Researcher: The target is a cell wall protein from Neurospora: MRFSLISAIATLGSVVMAQPVVRSVTSPQVCDSLKVLKEKAQKLQVSCQGTEWGAHSIITSHEAFSILSGNNELLLAGGQTLSDLEGTNPFTAEECTTITDSFKEFSAAQKVYLDLLAAKSVVLTKAPVSTVGPSVAVSLTNLKDVFTKLDTKLVSLCASKAEELTSEAKTFEATLDSAISKFGPVGKIIPPN

The starting minibinder is: KKKKKFKKKFAKELREEREKLKKEKENLPPGLKKYRKNFLKNLKPFLKNLAAVLKDDDDDDDDQEEVLEPIAEAMEFIKDD

Co-folded model of the target and the binder:
Amino acid sequence: MRFSLISAIATLGSVVMAQPVVRSVTSPQVCDSLKVLKEKAQKLQVSCQGTEWGAHSIITSHEAFSILSGNNELLLAGGQTLSDLEGTNPFTAEECTTITDSFKEFSAAQKVYLDLLAAKSVVLTKAPVSTVGPSVAVSLTNLKDVFTKLDTKLVSLCASKAEELTSEAKTFEATLDSAISKFGPVGKIIPPN
Amino acid sequence: KKKKKFKKKFAKELREEREKLKKEKENLPPGLKKYRKNFLKNLKPFLKNLAAVLKDDDDDDDDQEEVLEPIAEAMEFIKDD
Repeated sequence: MRFSLISAIATLGSVVMAQPVVRSVTSPQVCDSLKVLKEKAQKLQVSCQGTEWGAHSIITSHEAFSILSGNNELLLAGGQTLSDLEGTNPFTAEECTTITDSFKEFSAAQKVYLDLLAAKSVVLTKAPVSTVGPSVAVSLTNLKDVFTKLDTKLVSLCASKAEELTSEAKTFEATLDSAISKFGPVGKIIPPN
Repeated sequence: KKKKKFKKKFAKELREEREKLKKEKENLPPGLKKYRKNFLKNLKPFLKNLAAVLKDDDDDDDDQEEVLEPIAEAMEFIKDD
């Protein structure tokens, strides 16, 4: 026989319709989100490691679609992480250490993906679907925008690791800029503001 | 064979992408609406050009419609979105 944890029955006239919107997340939740980002970047690495790129137009087109779709998944997951951080209180130094380590793991996986993708730029830009190059460039530009904002937010919440997070973002953004430059004239497709 | 396997896989992935995009609209944080819109703007001309390339590269018989049909479905979804 246990304690009764009986909930009080609220009267209908006194029911709180909604609690205040609370957007705070815990540091384990942030680390879990960064692990999801890492896993999505690793899936994109696999997409870039096919040996039959260029063999047939249907194969190259399938891989281009996989890159565009996977970039969108990564972008929206990053954006969701950024959204979840809105209204979150700054983290402790110990929490920031684990968050920074998780972010570095994601950043490393993303850099490997971007290097692999850049190595495929000649095949992708010569694909029969002529919009692949510009479409990839716009997709990567959108990734840069979201992840720059995510890093800025993490810096604001993790003062004890601000220098490390800022330094990591600079190398991450340089890798993105290098990959973007491989995919043709960005001026034909205007990035979103 | 190998080409047919890619066509089946691609057709499935195109239909799954359409369902994913439909679900994303329902739960998308407001700050991300512009990114989804820009992805759709990128995706539509890619699909249109892919359909044109597939019709022009007509080495295959019936298998081509297996990919062309999901492409048309996805383009119609984007138009209505």

Modeller: Every structure and binding outcome here comes from computation, with nothing measured experimentally.

Researcher: I'm thinking about L28R, F39V and F46G for the binder. Worth it?

Modeller: Probably not; predicted binding falls sharply. The binder's F46 lies against target A64, F65, L68, V129 and V132, and glycine leaves that hydrophobic patch mostly bare. V39 gives up target L68 and S69, R28 loses target L76, and the pose shifts. Lost nonpolar packing is a likely cause, though the edits aren't separated.

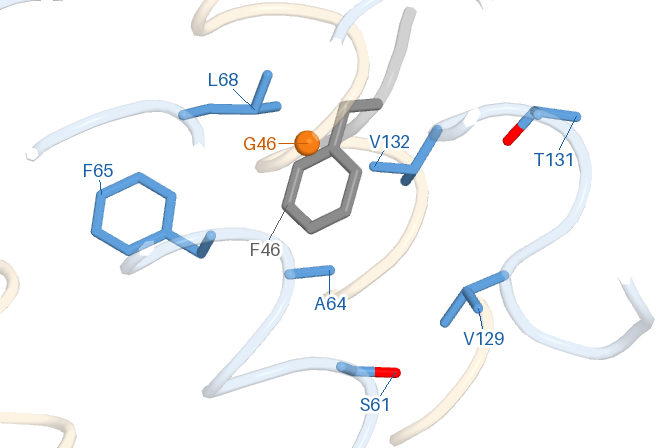
F46G beside target F65, L68, V129 and V132, with the old side chain gray, the new one orange and target residues blue. The close-ups each come from a single predicted structure, whose polar contacts are dashed; the text counts only contacts that most of the models share.

Researcher: What do F10W, E17Y and V53I do to binding?

Modeller: They weaken it, in the prediction. Binder W10 touches the same target residues as phenylalanine: I58, S61, H62 and F65. Y17 replaces a hydrogen bond to target S69 with packing, and I53 loses target P128 and only grazes V129. The larger ring finds no new partner to offset those losses.

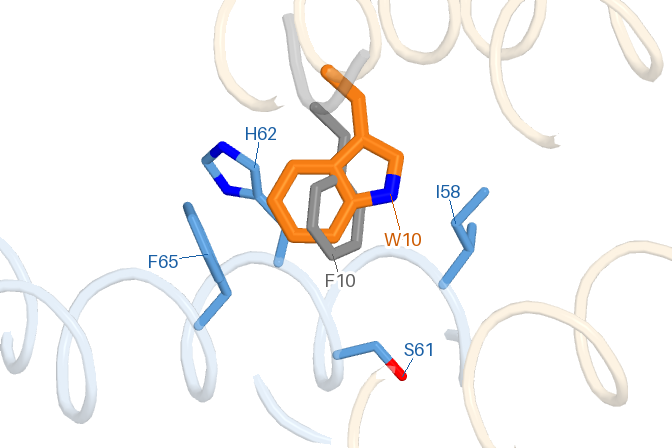
F10W with target I58, S61, H62 and F65.

Researcher: Is the K20Y, L21I, L28S mutant an upgrade or a downgrade?

Modeller: A large predicted downgrade. The binder's K20 forms a salt bridge with target E73 and a hydrogen bond to S69; uncharged tyrosine keeps only packing on E73. S28 loses target L76, while position 21 just brushes target N72 either way. Both mutants that replace L28 fare badly, so it may matter alongside the lysine's charge.

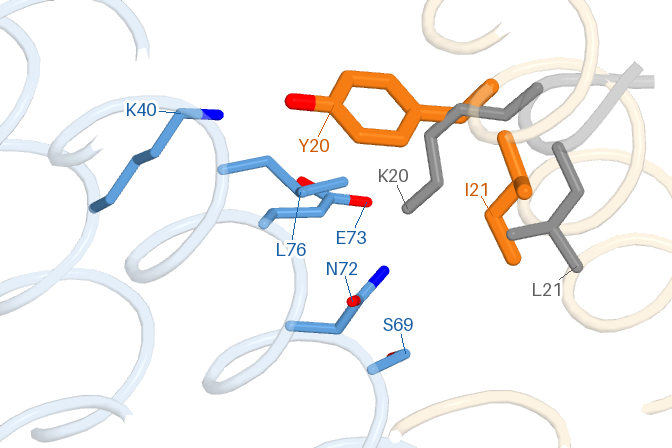
K20Y and L21I near target S69, N72, E73 and L76.

Researcher: Would K9L, F46M and V53M be worth making?

Modeller: Probably not; binding is predicted to fall. Binder L9 loses the lysine's contact with target H62. M46 keeps much of the hydrophobic patch, but both it and M53 let go of target V129. Flexible methionine may fill this surface less well than a flat ring.

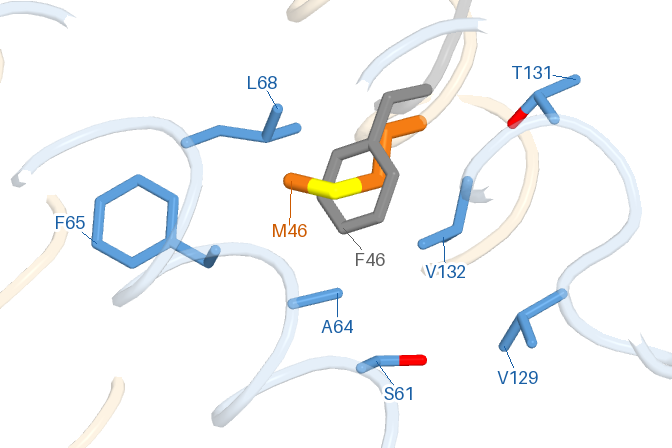
F46M among target A64, F65, L68, V129 and V132.

Researcher: What effect do F39Y, N42Y and P45A have?

Modeller: They strengthen predicted binding, and this mutant becomes the parent. Binder Y42 gives up asparagine's hydrogen bond to the backbone of target S135, but spreads its ring over L68, S135, V138 and S139. Y39 keeps packing on target L68, S69 and N72. A45 hardly reaches the target, though removing proline may steady the binder's second helix. Wider packing and a better helix could both contribute.

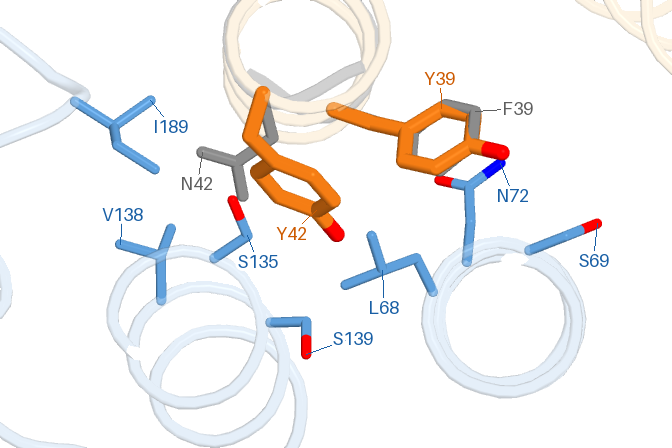
N42Y and F39Y with target L68, S69, N72, S135, V138 and S139.

Researcher: Upgrade or downgrade with K9L, F10L and E17P?

Modeller: A steep downgrade is predicted. Binder L9 still touches target H62, and L10 keeps H62 and F65 but loses I58 and S61. P17 drops the hydrogen bond to target S69 and most contact with F65. Proline also lacks the backbone NH a helix needs, so it may distort the binder's first helix.

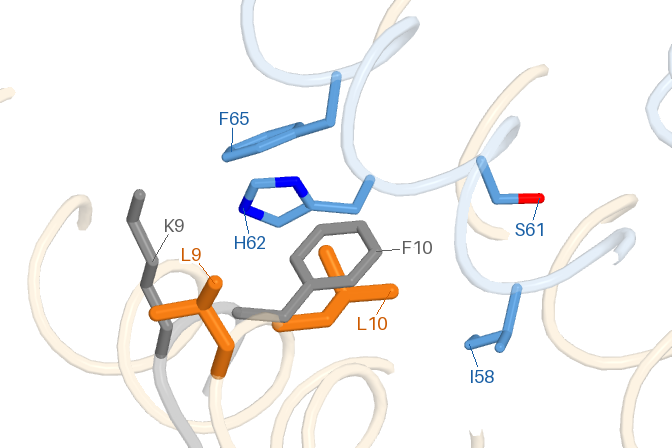
F10L and K9L beside target I58, S61, H62 and F65.

Researcher: How about L14T, L32P and L50E? Worth it?

Modeller: Probably not; predicted binding drops a long way, and the binder adopts a different pose. Its three leucines cover target F65, L76 and V129, respectively. Afterwards, T14 hydrogen-bonds to target H62, P32 sits on G79 and S83, and E50 puts a charge against F65. These replacements seem ill suited to a nonpolar face, and the proline may also disturb its helix.

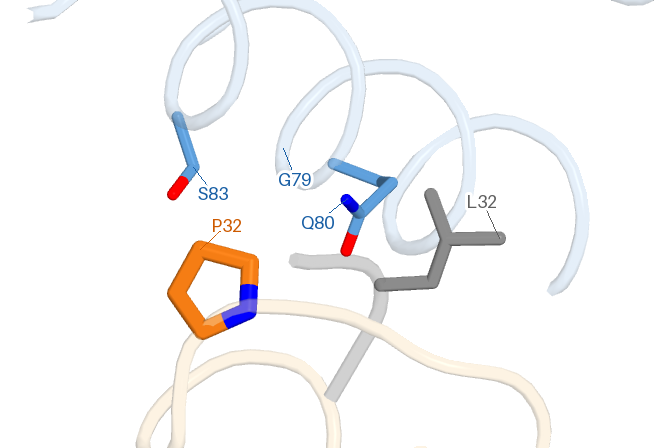
L32P near target G79, Q80 and S83, with the old binder laid onto the new pose.

Researcher: What do F10L, Y42R and N49E do to binding?

Modeller: Nothing notable; predicted binding holds steady, so the parent stays. Binder L10 again loses target I58 and S61. R42 hydrogen-bonds to target S135 but gives up L68, V138 and S139. E49 reaches further than asparagine, hydrogen-bonding to the side chains and backbone of target S130 and T131. Those bonds may offset the lost packing.

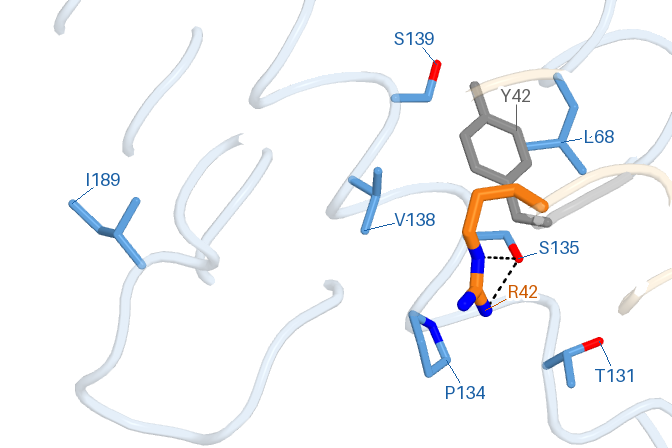
Y42R with target L68, S135, V138 and S139.

Researcher: Is E17G, E24K and A45F an upgrade or a downgrade?

Modeller: Neither; a predicted sideways move. Binder G17 loses target F65 and S69, but also removes a negative charge near target E73. K24 rests on target L76 as glutamate does, presumably through its carbon chain, and F45 adds packing on target T131. Since glycine is tolerated here, lost contacts at 17 seem insufficient to explain the earlier proline mutant.

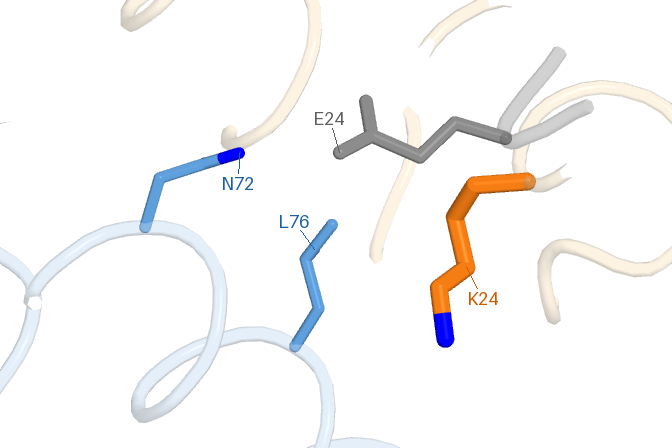
E24K beside target N72 and L76.

Researcher: I'm considering F6L, N38S and Q64S. Worth it?

Modeller: Probably, yes. A gain in binding is predicted, and this is the new parent. Binder L6 keeps target I59 and H62 and adds I58, so a branched side chain may suit these isoleucines. S38 hydrogen-bonds to target N142, which asparagine only skims. Position 64 has no lasting target contact either way. Some packing disappears elsewhere, including binder Y39 on target L68, and no edit can take sole credit.

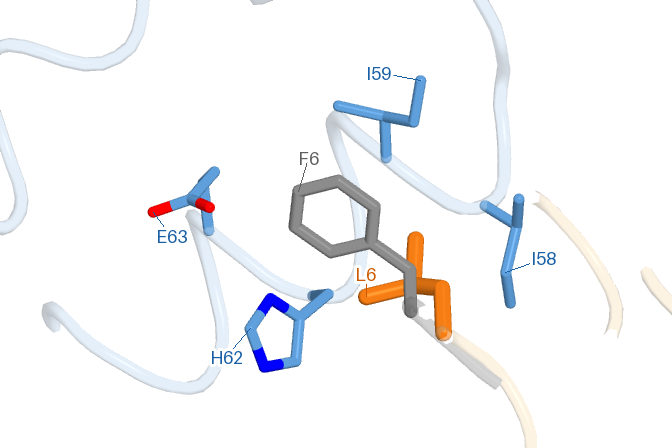
F6L against target I58, I59 and H62.

Researcher: What happens to binding with E13M, K34H and L50F?

Modeller: It is predicted to weaken. Binder M13 trades a hydrogen bond to target H62 for packing on H62, F65 and S66. H34 loses the lysine's salt bridge to target D145. F50 keeps target V129 and adds I58 and S61. The extra packing apparently fails to repay the lost polar pairings, or the larger ring fits poorly.

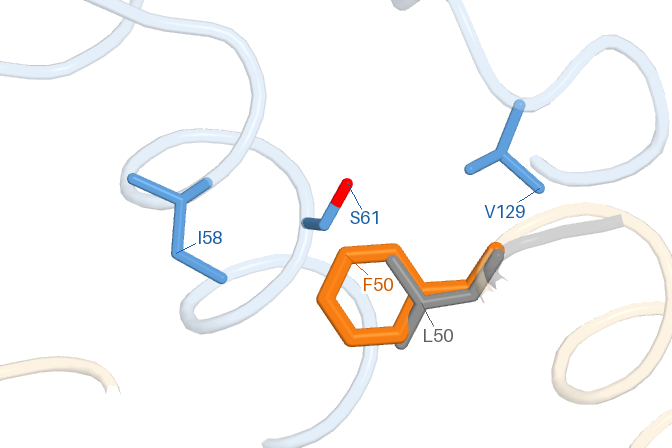
L50F with target I58, S61 and V129.

Researcher: Upgrade or downgrade for F10L, E13D and N49D?

Modeller: Neither, by the prediction. Binder D13 preserves the hydrogen bond to target H62 despite being shorter, and D49 bonds to target S130 and T131. L10 holds target I58 and H62 but loses S61 and F65. Again, an acid at 49 accompanies a smaller residue at 10 with no net change.

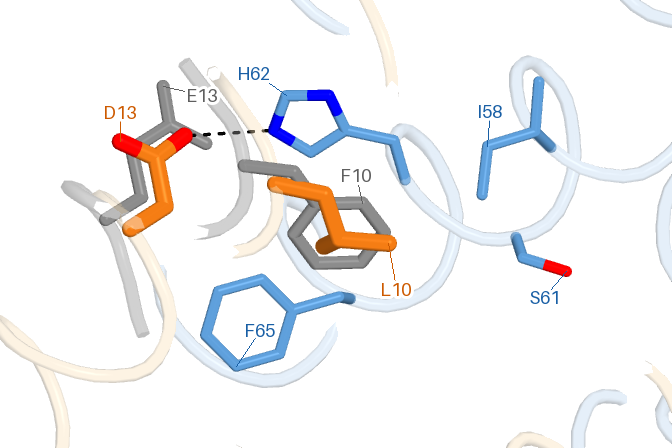
F10L and E13D near target I58, S61, H62 and F65.

Researcher: Are L6Y, E24Q and P29D worth trying?

Modeller: Not for binding; no change is expected. Binder Y6 covers target I58, I59 and H62 just as leucine does, so branching doesn't seem essential. Q24 keeps target L76, and D29 turns packing on target S83 into a hydrogen bond. Each keeps its partners, which fits the result.

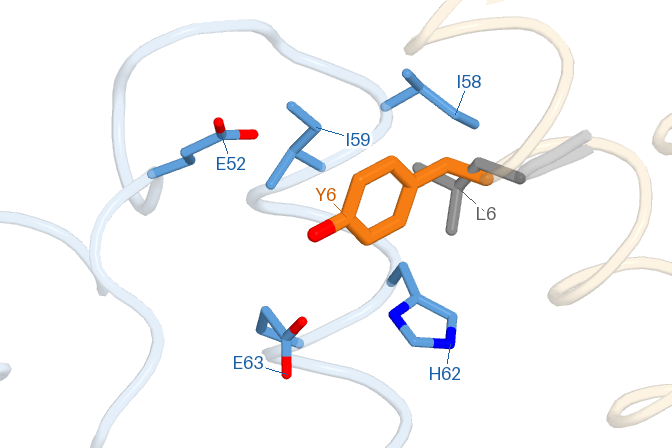
L6Y with target E52, I58, I59 and H62.

Researcher: What do L6Y, F10L and K41R do?

Modeller: Predicted binding stays about level. Binder Y6 keeps its packing and this time hydrogen-bonds to target E52. L10 loses target I58 and S61, while R41 goes from no steady contact to grazing target P191. Leucine at 10 thus seems tolerable even without an acid at 49.

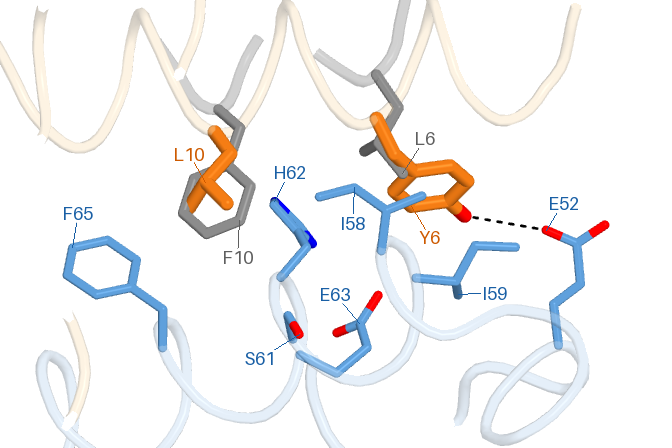
L6Y and F10L among target E52, I58, I59, H62 and F65.

Researcher: And F10L, E17H and V53M, upgrade or downgrade?

Modeller: Another sideways move is predicted. Binder L10 retains target H62 and F65. H17 packs on target F65 and S69, losing both the hydrogen bond and the like charge near E73. M53 moves from target P128 to S57 and I58, perhaps covering ground that L10 vacates.

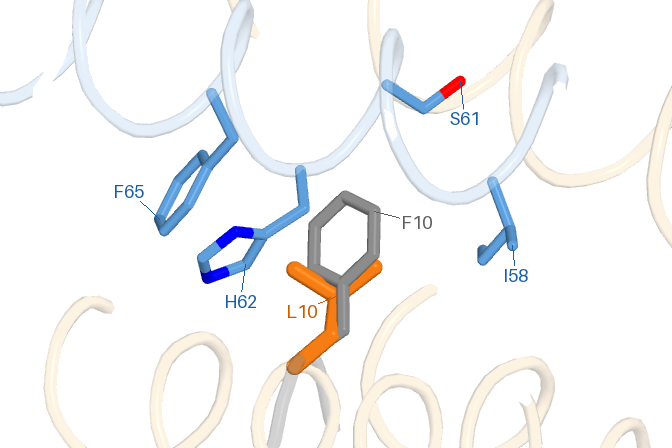
F10L beside target I58, S61, H62 and F65.

Researcher: Which design comes out best?

Modeller: The parent carrying F39Y, N42Y and P45A plus F6L, N38S and Q64S. It is predicted to bind better than the start, with a confidently modelled interface: KKKKKLKKKFAKELREEREKLKKEKENLPPGLKKYRKSYLKYLKAFLKNLAAVLKDDDDDDDDSEEVLEPIAEAMEFIKDD

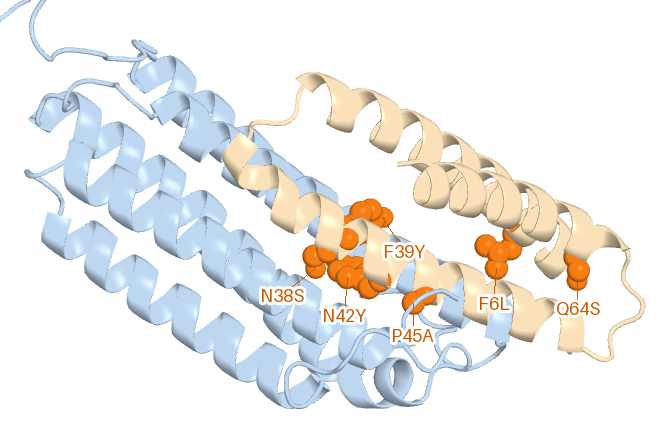
The final complex, with the target pale blue, the binder pale orange and side chains that differ from the start as orange spheres.

Researcher: So what does this target want from a binder?

Modeller: The predictions favor broad nonpolar coverage from the binder's first two helices, though grouped edits make each position's role an inference. Binder F46 covers target F65, L68, V129 and V132, supported by L14 and L43 on F65 and L50 on V129. Leucine or tyrosine at binder 6, and phenylalanine or leucine at 10, suit the target's I58 to H62 stretch. Further along, binder L32 covers target L76, and tyrosines at 35, 39 and 42 lie on mixed polar and nonpolar surface.

Among polar contacts, they favor binder lysines at 20 and 34 for target E73 and D145, an acid at 13 for H62, and serine at 38 for N142. Binder positions 24 and 49 tolerate several polar side chains, and 17 accepts glycine or histidine.

They disfavor mutants that put proline into the helices, replace F46, swap the interface leucines for polar residues or break either lysine's salt bridge. Added bulk alone brings no reliable predicted gain.